# A nanobody against the Sulfobacillus molybdopterin synthase sulfur carrier subunit

An exposed tryptophan among acidic side chains and open loop backbone poses a mixed chemical problem: a binder must cover nonpolar surface while compensating the polar groups that lose water. The sulfur carrier subunit of Sulfobacillus molybdopterin synthase presented such a site to a 114-residue nanobody (VHH).

Target sequence: MSIMVLFFSFAADRMNARQKLYDLDGTMTVKEFFEKFLVKPLGDPFDAWLFSVNQEWVDGDAQLHDGDEVAVVPPVSGG

Starting nanobody: QVQLVESGGGLVQAGGSLRLSCAASGSTSGIKVTGWYRQAPGKQRELVAAIDSSGGTFYADSVKGRFTLSRDNAKNTVYLQMNSLKPEDTAVYYCNVYAGTNYWGQGTQVTVSS

Here is the predicted structure of the unmutated complex.
């Protein structure tokens, strides 16, 4: 299963890429993908980010499928 | 269920300003994210700006510094103030909310002439 992940704003700086292709071993949720591949290089927990799949907002329970485009969006908060 | 009504679009000269409104009605207490997308003819829809329930905001690089989100909770309305408009901002602007599922408005046309 392959997904394209887009990194916005400072997420792109932390990943040193604006997008990356990930080849995954079977299916997983957005949260499982984040915890496995993104939490370490991004440096903030899952709840600090917004996610979309194919240009629609999703929660962490959303299932990823082959060909999905996932956006990782860091909202700038005042806290 | 959530219903969305966009307003504030129109024709404006380059350098001008418009303020878009997205008024939400129905079951609005569960809204987690309100966003603005835009779609120019022949292009994919793109995320322009978003505001979450805690007041955190995001802006696409192409609009940062020119566009500002604000929210009026009493009216369940999110505003997109668009300043220093350019011809490349010409698009249909769609309001979107996430409240367990995605809801979309019908879109409002913004046309920026030189």
């Amino acid at each position: 299963m392959s997904i394209m992940v887009l990194f916005f704003s400072f997420a792109a700086d932390r990943m040193n890429a604006r997008q990356k292709l990930y080849d995954l071993d079977g299916t997983m949720t957005v949260k499982e993908f984040f915890e496995k591949f993104l939490v370490k290089p991004l440096g903030d927990p899952f709840d600090a980010w917004l996610f979309s799949v194919n240009q629609e907002w999703v929660d962490g329970d959303a299932q990823l499928h082959d060909g999905d485009e996932v956006a990782v969006v860091p909202p700038v908060s005042g806290g | 269920q959530v219903q969305l009504v966009e307003s504030g679009g129109g024709l404006v000269q380059a350098g001008g300003s418009l303020r878009l409104s997205c008024a939400a009605s129905g079951s609005t207490s569960g809204i987690k994210v309100t966003g603005w997308y835009r779609q120019a003819p022949g292009k994919q829809r793109e995320l322009v700006a978003a505001i979450d329930s805690s007041g955190g905001t995001f802006y696409a690089d192409s609009v940062k510094g020119r566009f500002t989100l604000s929210r009026d909770n009493a009216k369940n309305t999110v505003y997109l103030q668009m300043n220093s408009l350019k011809p490349e901002d010409t698009a249909v602007y769609y309001c979107n909310v996430y409240a367990g599922t995605n809801y979309w408005g019908q879109g409002t046309q913004v046309t920026v002439s030189s």

All structures and outcomes here came from prediction, not from measurement. Residues are numbered sequentially along each chain, without an antibody numbering scheme. Each variant carried one edit to the incumbent, the best design at that point, and was compared with it.

Initially, binder V33, L47, A50, N96, Y98 and N102 surrounded target W57. Binder F58 lay against target F8 and V73, and binder T57 shared a backbone hydrogen bond with target V76.

## The tryptophan site and its periphery

With N102Y, in CDR3, computed binding went down sharply. The asparagine had rested against target E56 and W57 and hydrogen-bonded to the W57 backbone, whereas the tyrosine variant could not be placed reliably. The ring was probably unable to reproduce that short-range bond.

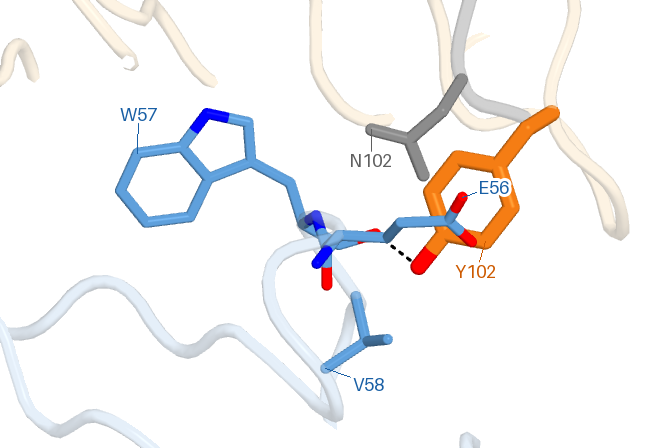
N102Y beside target E56, W57 and V58, with the old side chain gray, the new one orange and target residues blue. The close-ups each come from a single predicted structure, whose polar contacts are dashed; some don't hold up in repeat predictions, and the text doesn't count them.

N96L, also in CDR3, left computed binding about level and was not kept. A hydrogen bond to target W57 gave way to nonpolar packing. Elsewhere, binder W104 gained packing and a hydrogen bond with target E56, while binder K32 lost its salt bridge to target D59. These changes may have offset one another.

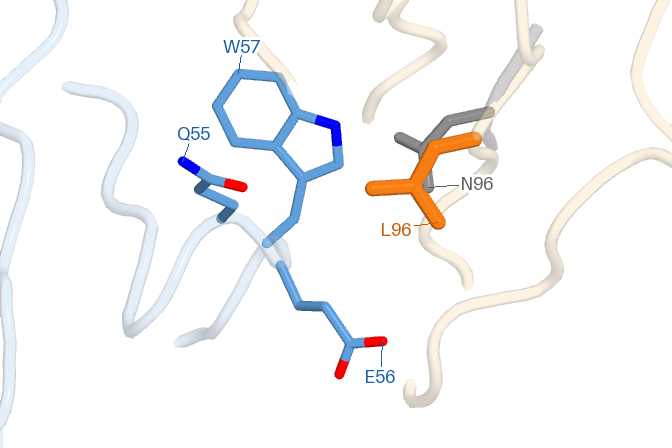
N96L with target Q55, E56 and W57.

The modelled interface deteriorated with A50M in CDR2. Alanine had sat directly against target W57, and methionine left the binding orientation uncertain, suggesting little room for a longer side chain.

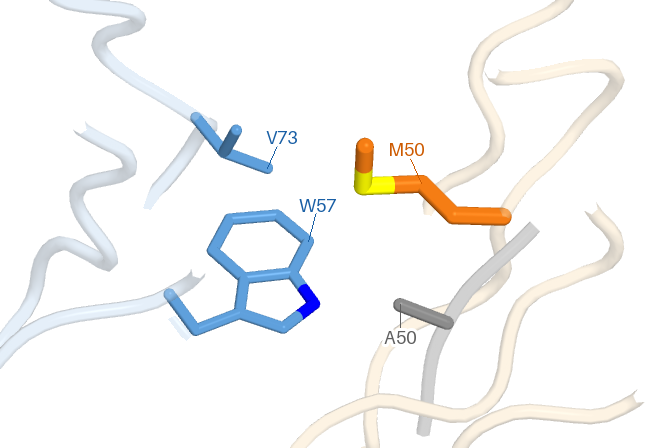
A50M near target W57 and V73.

N102S sent computed binding down, though less than tyrosine had. No dependable structure emerged to replace the asparagine's contacts with target E56 and W57. Serine is polar but shorter, so reach may have mattered as well as hydrogen-bonding ability.

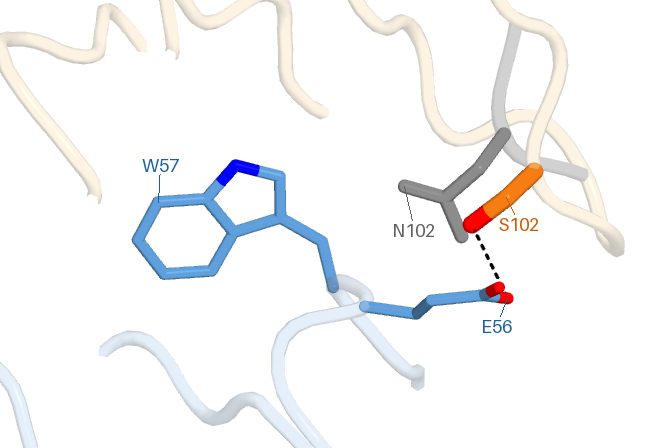
N102S beside target E56 and W57.

After S29A, in CDR1, the modelled interface was essentially unchanged. Neither residue touched the target consistently, so removing the hydroxyl presumably cost little. The starting design remained the incumbent.

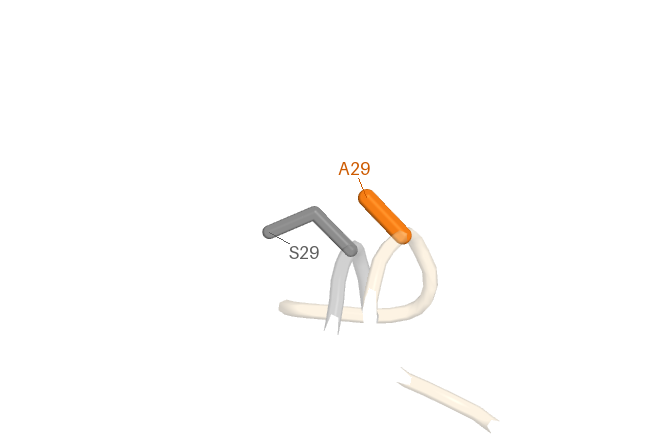
S29A, with no target residue close enough to draw.

## CDR2 and the target's C-terminal tail

Computed binding went up with G56R in CDR2, and this variant became the incumbent. Glycine had only grazed target P75, V76 and S77. Arginine lay along P75 and V76 and hydrogen-bonded to the backbone of target D47 and A48, in a helix. Its aliphatic stem suits nonpolar neighbours and its guanidinium tip suits carbonyl oxygens, which plausibly let it bridge tail and helix. Binder L47 also gained packing against target V73, as did binder F58 against target P74.

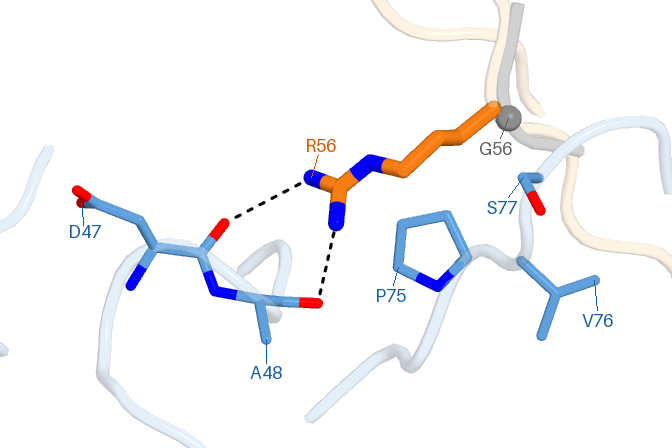
G56R among target D47, A48, P75, V76 and S77.

D52V, in the same loop, made the modelled interface deteriorate severely. Aspartate had made only marginal contact with target L50 and P75, yet the valine variant had no reliable placement. Such slight contacts did not explain the loss.

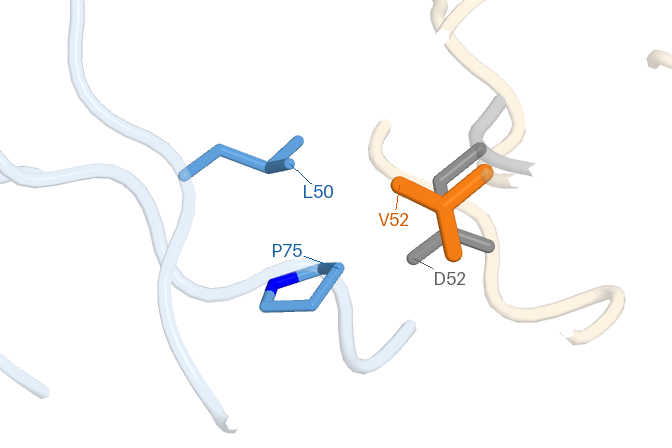
D52V near target L50 and P75.

R56P drove computed binding far down. The arginine's bridge between the target's helix and tail gave way to an uncertain complex. Proline cannot donate those hydrogen bonds, and its ring may also have strained a loop position originally held by glycine.

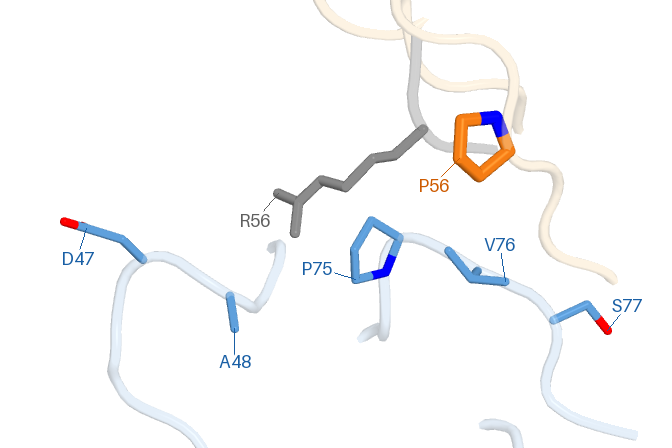
R56P with target D47, A48 and P75 through S77.

With R56T, the modelled interface likewise deteriorated greatly, and no trustworthy arrangement was found. Threonine can donate a hydrogen bond but probably could not reach target D47 and A48. Since glycine had been tolerated, lost reach seemed an incomplete explanation; branching near the backbone may also have disturbed the loop.

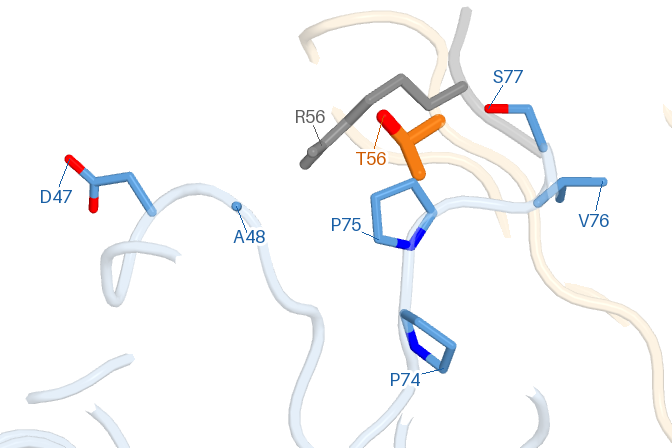
R56T with target D47, A48 and P74 through S77.

## The flanks of the tryptophan

V33L, in CDR1, brought computed binding down. Leucine touched target L50 and W57 just as valine had, so the contacts did not account for the difference. The larger residue may simply have fitted less well.

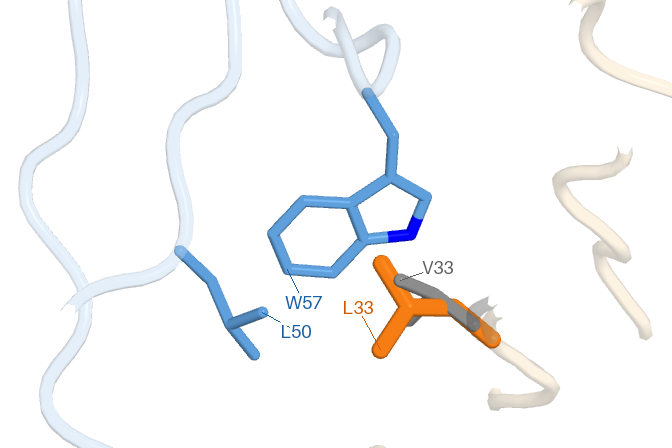
V33L against target L50 and W57.

The modelled interface improved with Y98K in CDR3, which joined G56R in the incumbent. Tyrosine had covered target W57, V58 and D59, hydrogen-bonding to both the backbone and side chain of D59. Lysine still lay against W57 and V58 but formed a salt bridge with D59, an apparently good match for a nonpolar stretch ending in a carboxylate. Meanwhile, binder K32 lost its own salt bridge to that aspartate, and binder Y37 gained contact with target Q55.

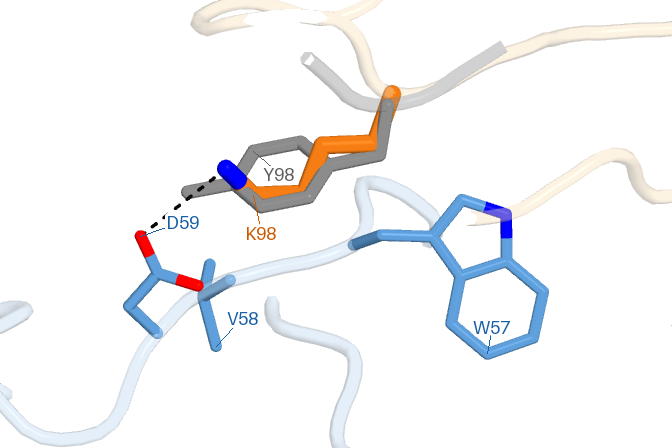
Y98K alongside target W57, V58 and D59.

## Polar side chains in CDR2 and CDR3

D52V was repeated on this incumbent, and computed binding again went down steeply. The aspartate's faint contact with target L50 and P75 was replaced by an unresolved binding mode, so the new lysine had not made valine acceptable.

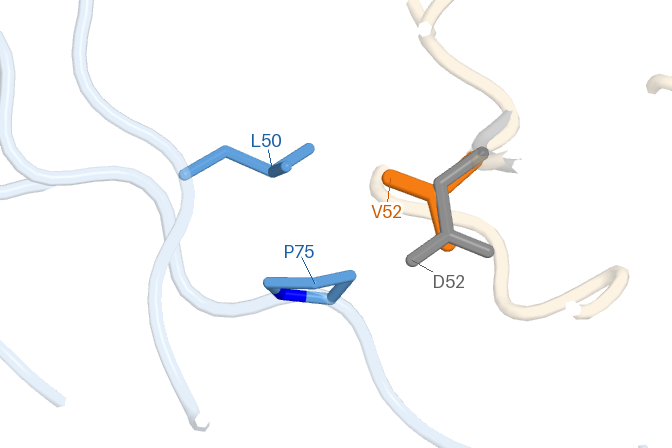
D52V laid onto the earlier design's pose, near target L50 and P75.

N102D caused the modelled interface to deteriorate badly, leaving no credible placement. Aspartate is close to asparagine in shape but lacks the amide donor that probably bonded to the backbone of target W57. It would also put negative charge beside target E56.

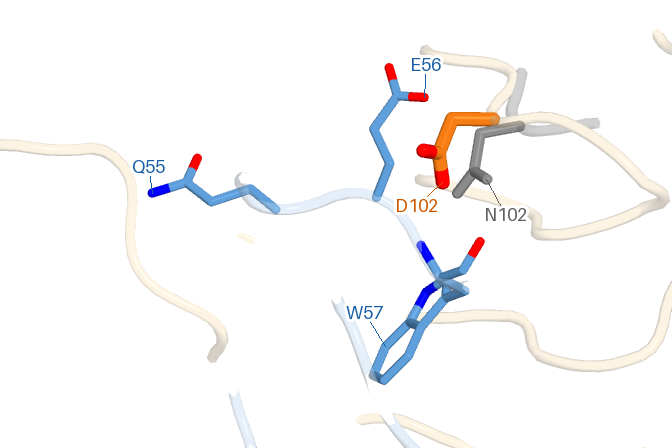
N102D overlaid on the earlier design's pose, with target Q55, E56 and W57.

Computed binding also went far down with N102L, whose complex was poorly defined. Leucine could in principle pack against target E56 and W57, but its side chain cannot hydrogen-bond to backbone. Similar bulk was apparently insufficient.

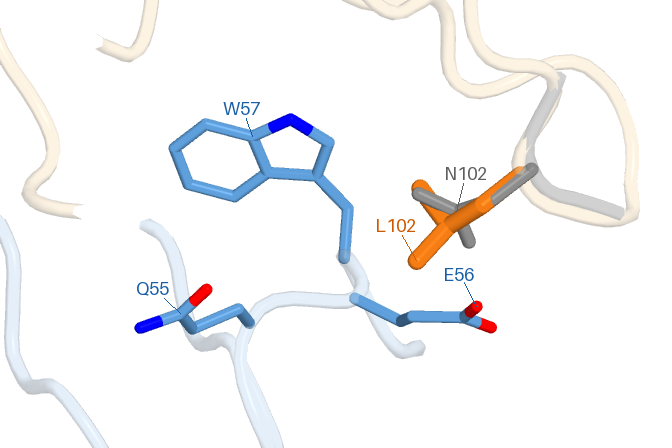
N102L in the earlier design's pose, beside target Q55, E56 and W57.

Under N96V, the modelled interface deteriorated sharply. The hydrogen bond to target W57 disappeared, and valine scarcely reached that residue. Leucine, tolerated in the starting design, had supplied packing in exchange for the bond; the shorter valine seemed to offer no such compensation.

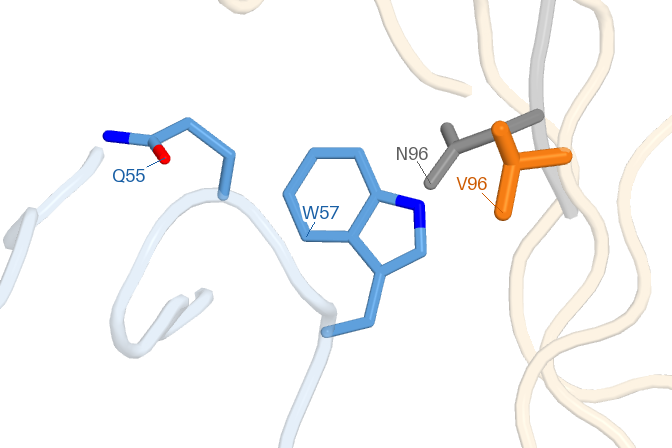
N96V near target Q55 and W57.

N102H took computed binding down by a wide margin, and the variant lacked a well-supported orientation. Histidine can donate a hydrogen bond, but its ring probably could not meet the backbone of target W57 as asparagine had. Together with the earlier replacements, this pointed to a need for both the amide's size and its chemistry.

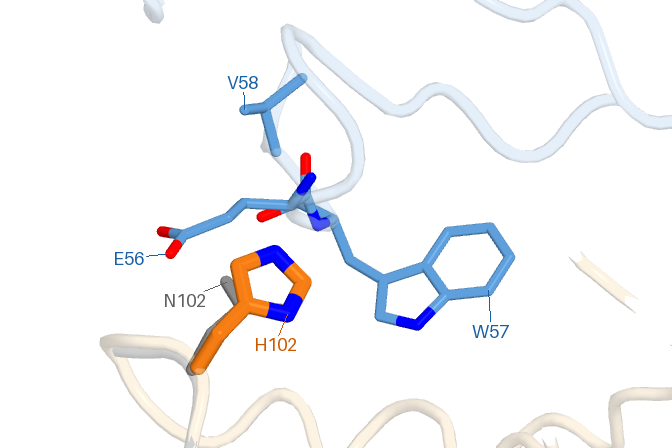
N102H superimposed on the earlier design's pose, with target E56, W57 and V58.

## The nonpolar patch and the interface rim

The modelled interface deteriorated greatly with F58L in CDR2. Phenylalanine had covered target F8, V73 and P74, while leucine yielded no dependable complex. This patch appeared to need a broad aromatic face as well as hydrophobicity.

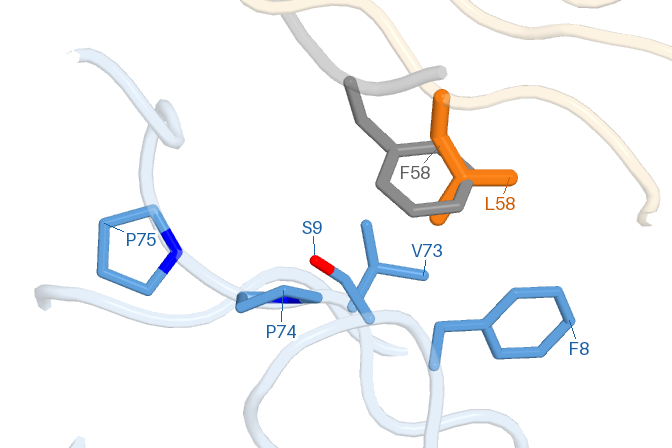
F58L among target F8, S9, V73, P74 and P75.

With K32T, in CDR1, computed binding went up, and the edit entered the incumbent. Neither residue held a persistent contact with the target, so the gain had no direct structural explanation. Once binder K98 had taken over target D59, a second positive charge nearby may have been unhelpful.

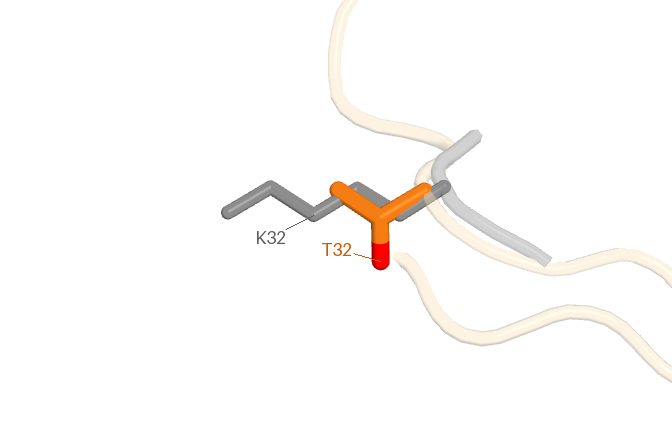
K32T, with no target residue within drawing distance.

On this background, D52V once more sent computed binding far down. Aspartate still only brushed target L50 and P75, and valine again left the placement in doubt. The consistent loss suggested a role within the binder, perhaps in shaping CDR2, although the contacts did not establish one.

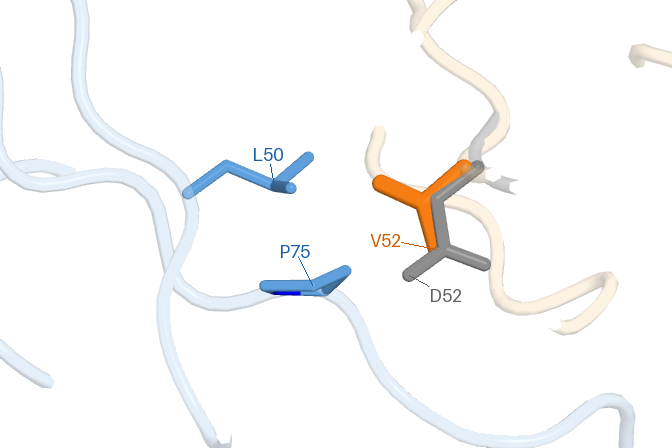
D52V mapped onto the earlier design's pose, beside target L50 and P75.

## The whole interface

The best design combined G56R, Y98K and K32T. Its computed binding was far above that of the start, and its interface was predicted with confidence.

Final nanobody: QVQLVESGGGLVQAGGSLRLSCAASGSTSGITVTGWYRQAPGKQRELVAAIDSSGRTFYADSVKGRFTLSRDNAKNTVYLQMNSLKPEDTAVYYCNVKAGTNYWGQGTQVTVSS

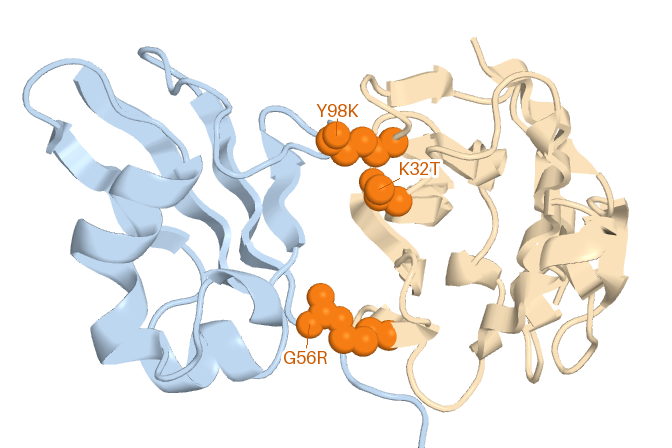
The final complex, with the target pale blue, the binder pale orange and side chains that differ from the start as orange spheres.

The predictions favored a close enclosure of target W57, with compact nonpolar residues at binder 33 and 50 and asparagine at 102. Binder 96 suited asparagine, with leucine tolerated in the starting design. Framework residues Y37, R45 and L47 added contacts around target Q55 and W57 but were not varied.

Beyond the tryptophan, the models preferred lysine at binder 98 to pair with target D59, arginine at binder 56 to link helix backbone and tail, and phenylalanine at binder 58 over target F8, V73 and P74. Binder T57 kept its backbone bond to the tail, and threonine was preferred to lysine at binder 32 with K98 present.

The binder edits to avoid, by these predictions, were extra bulk at 33 or 50, valine at 52 or 96, proline or threonine at 56, leucine at 58, and every tested replacement of N102.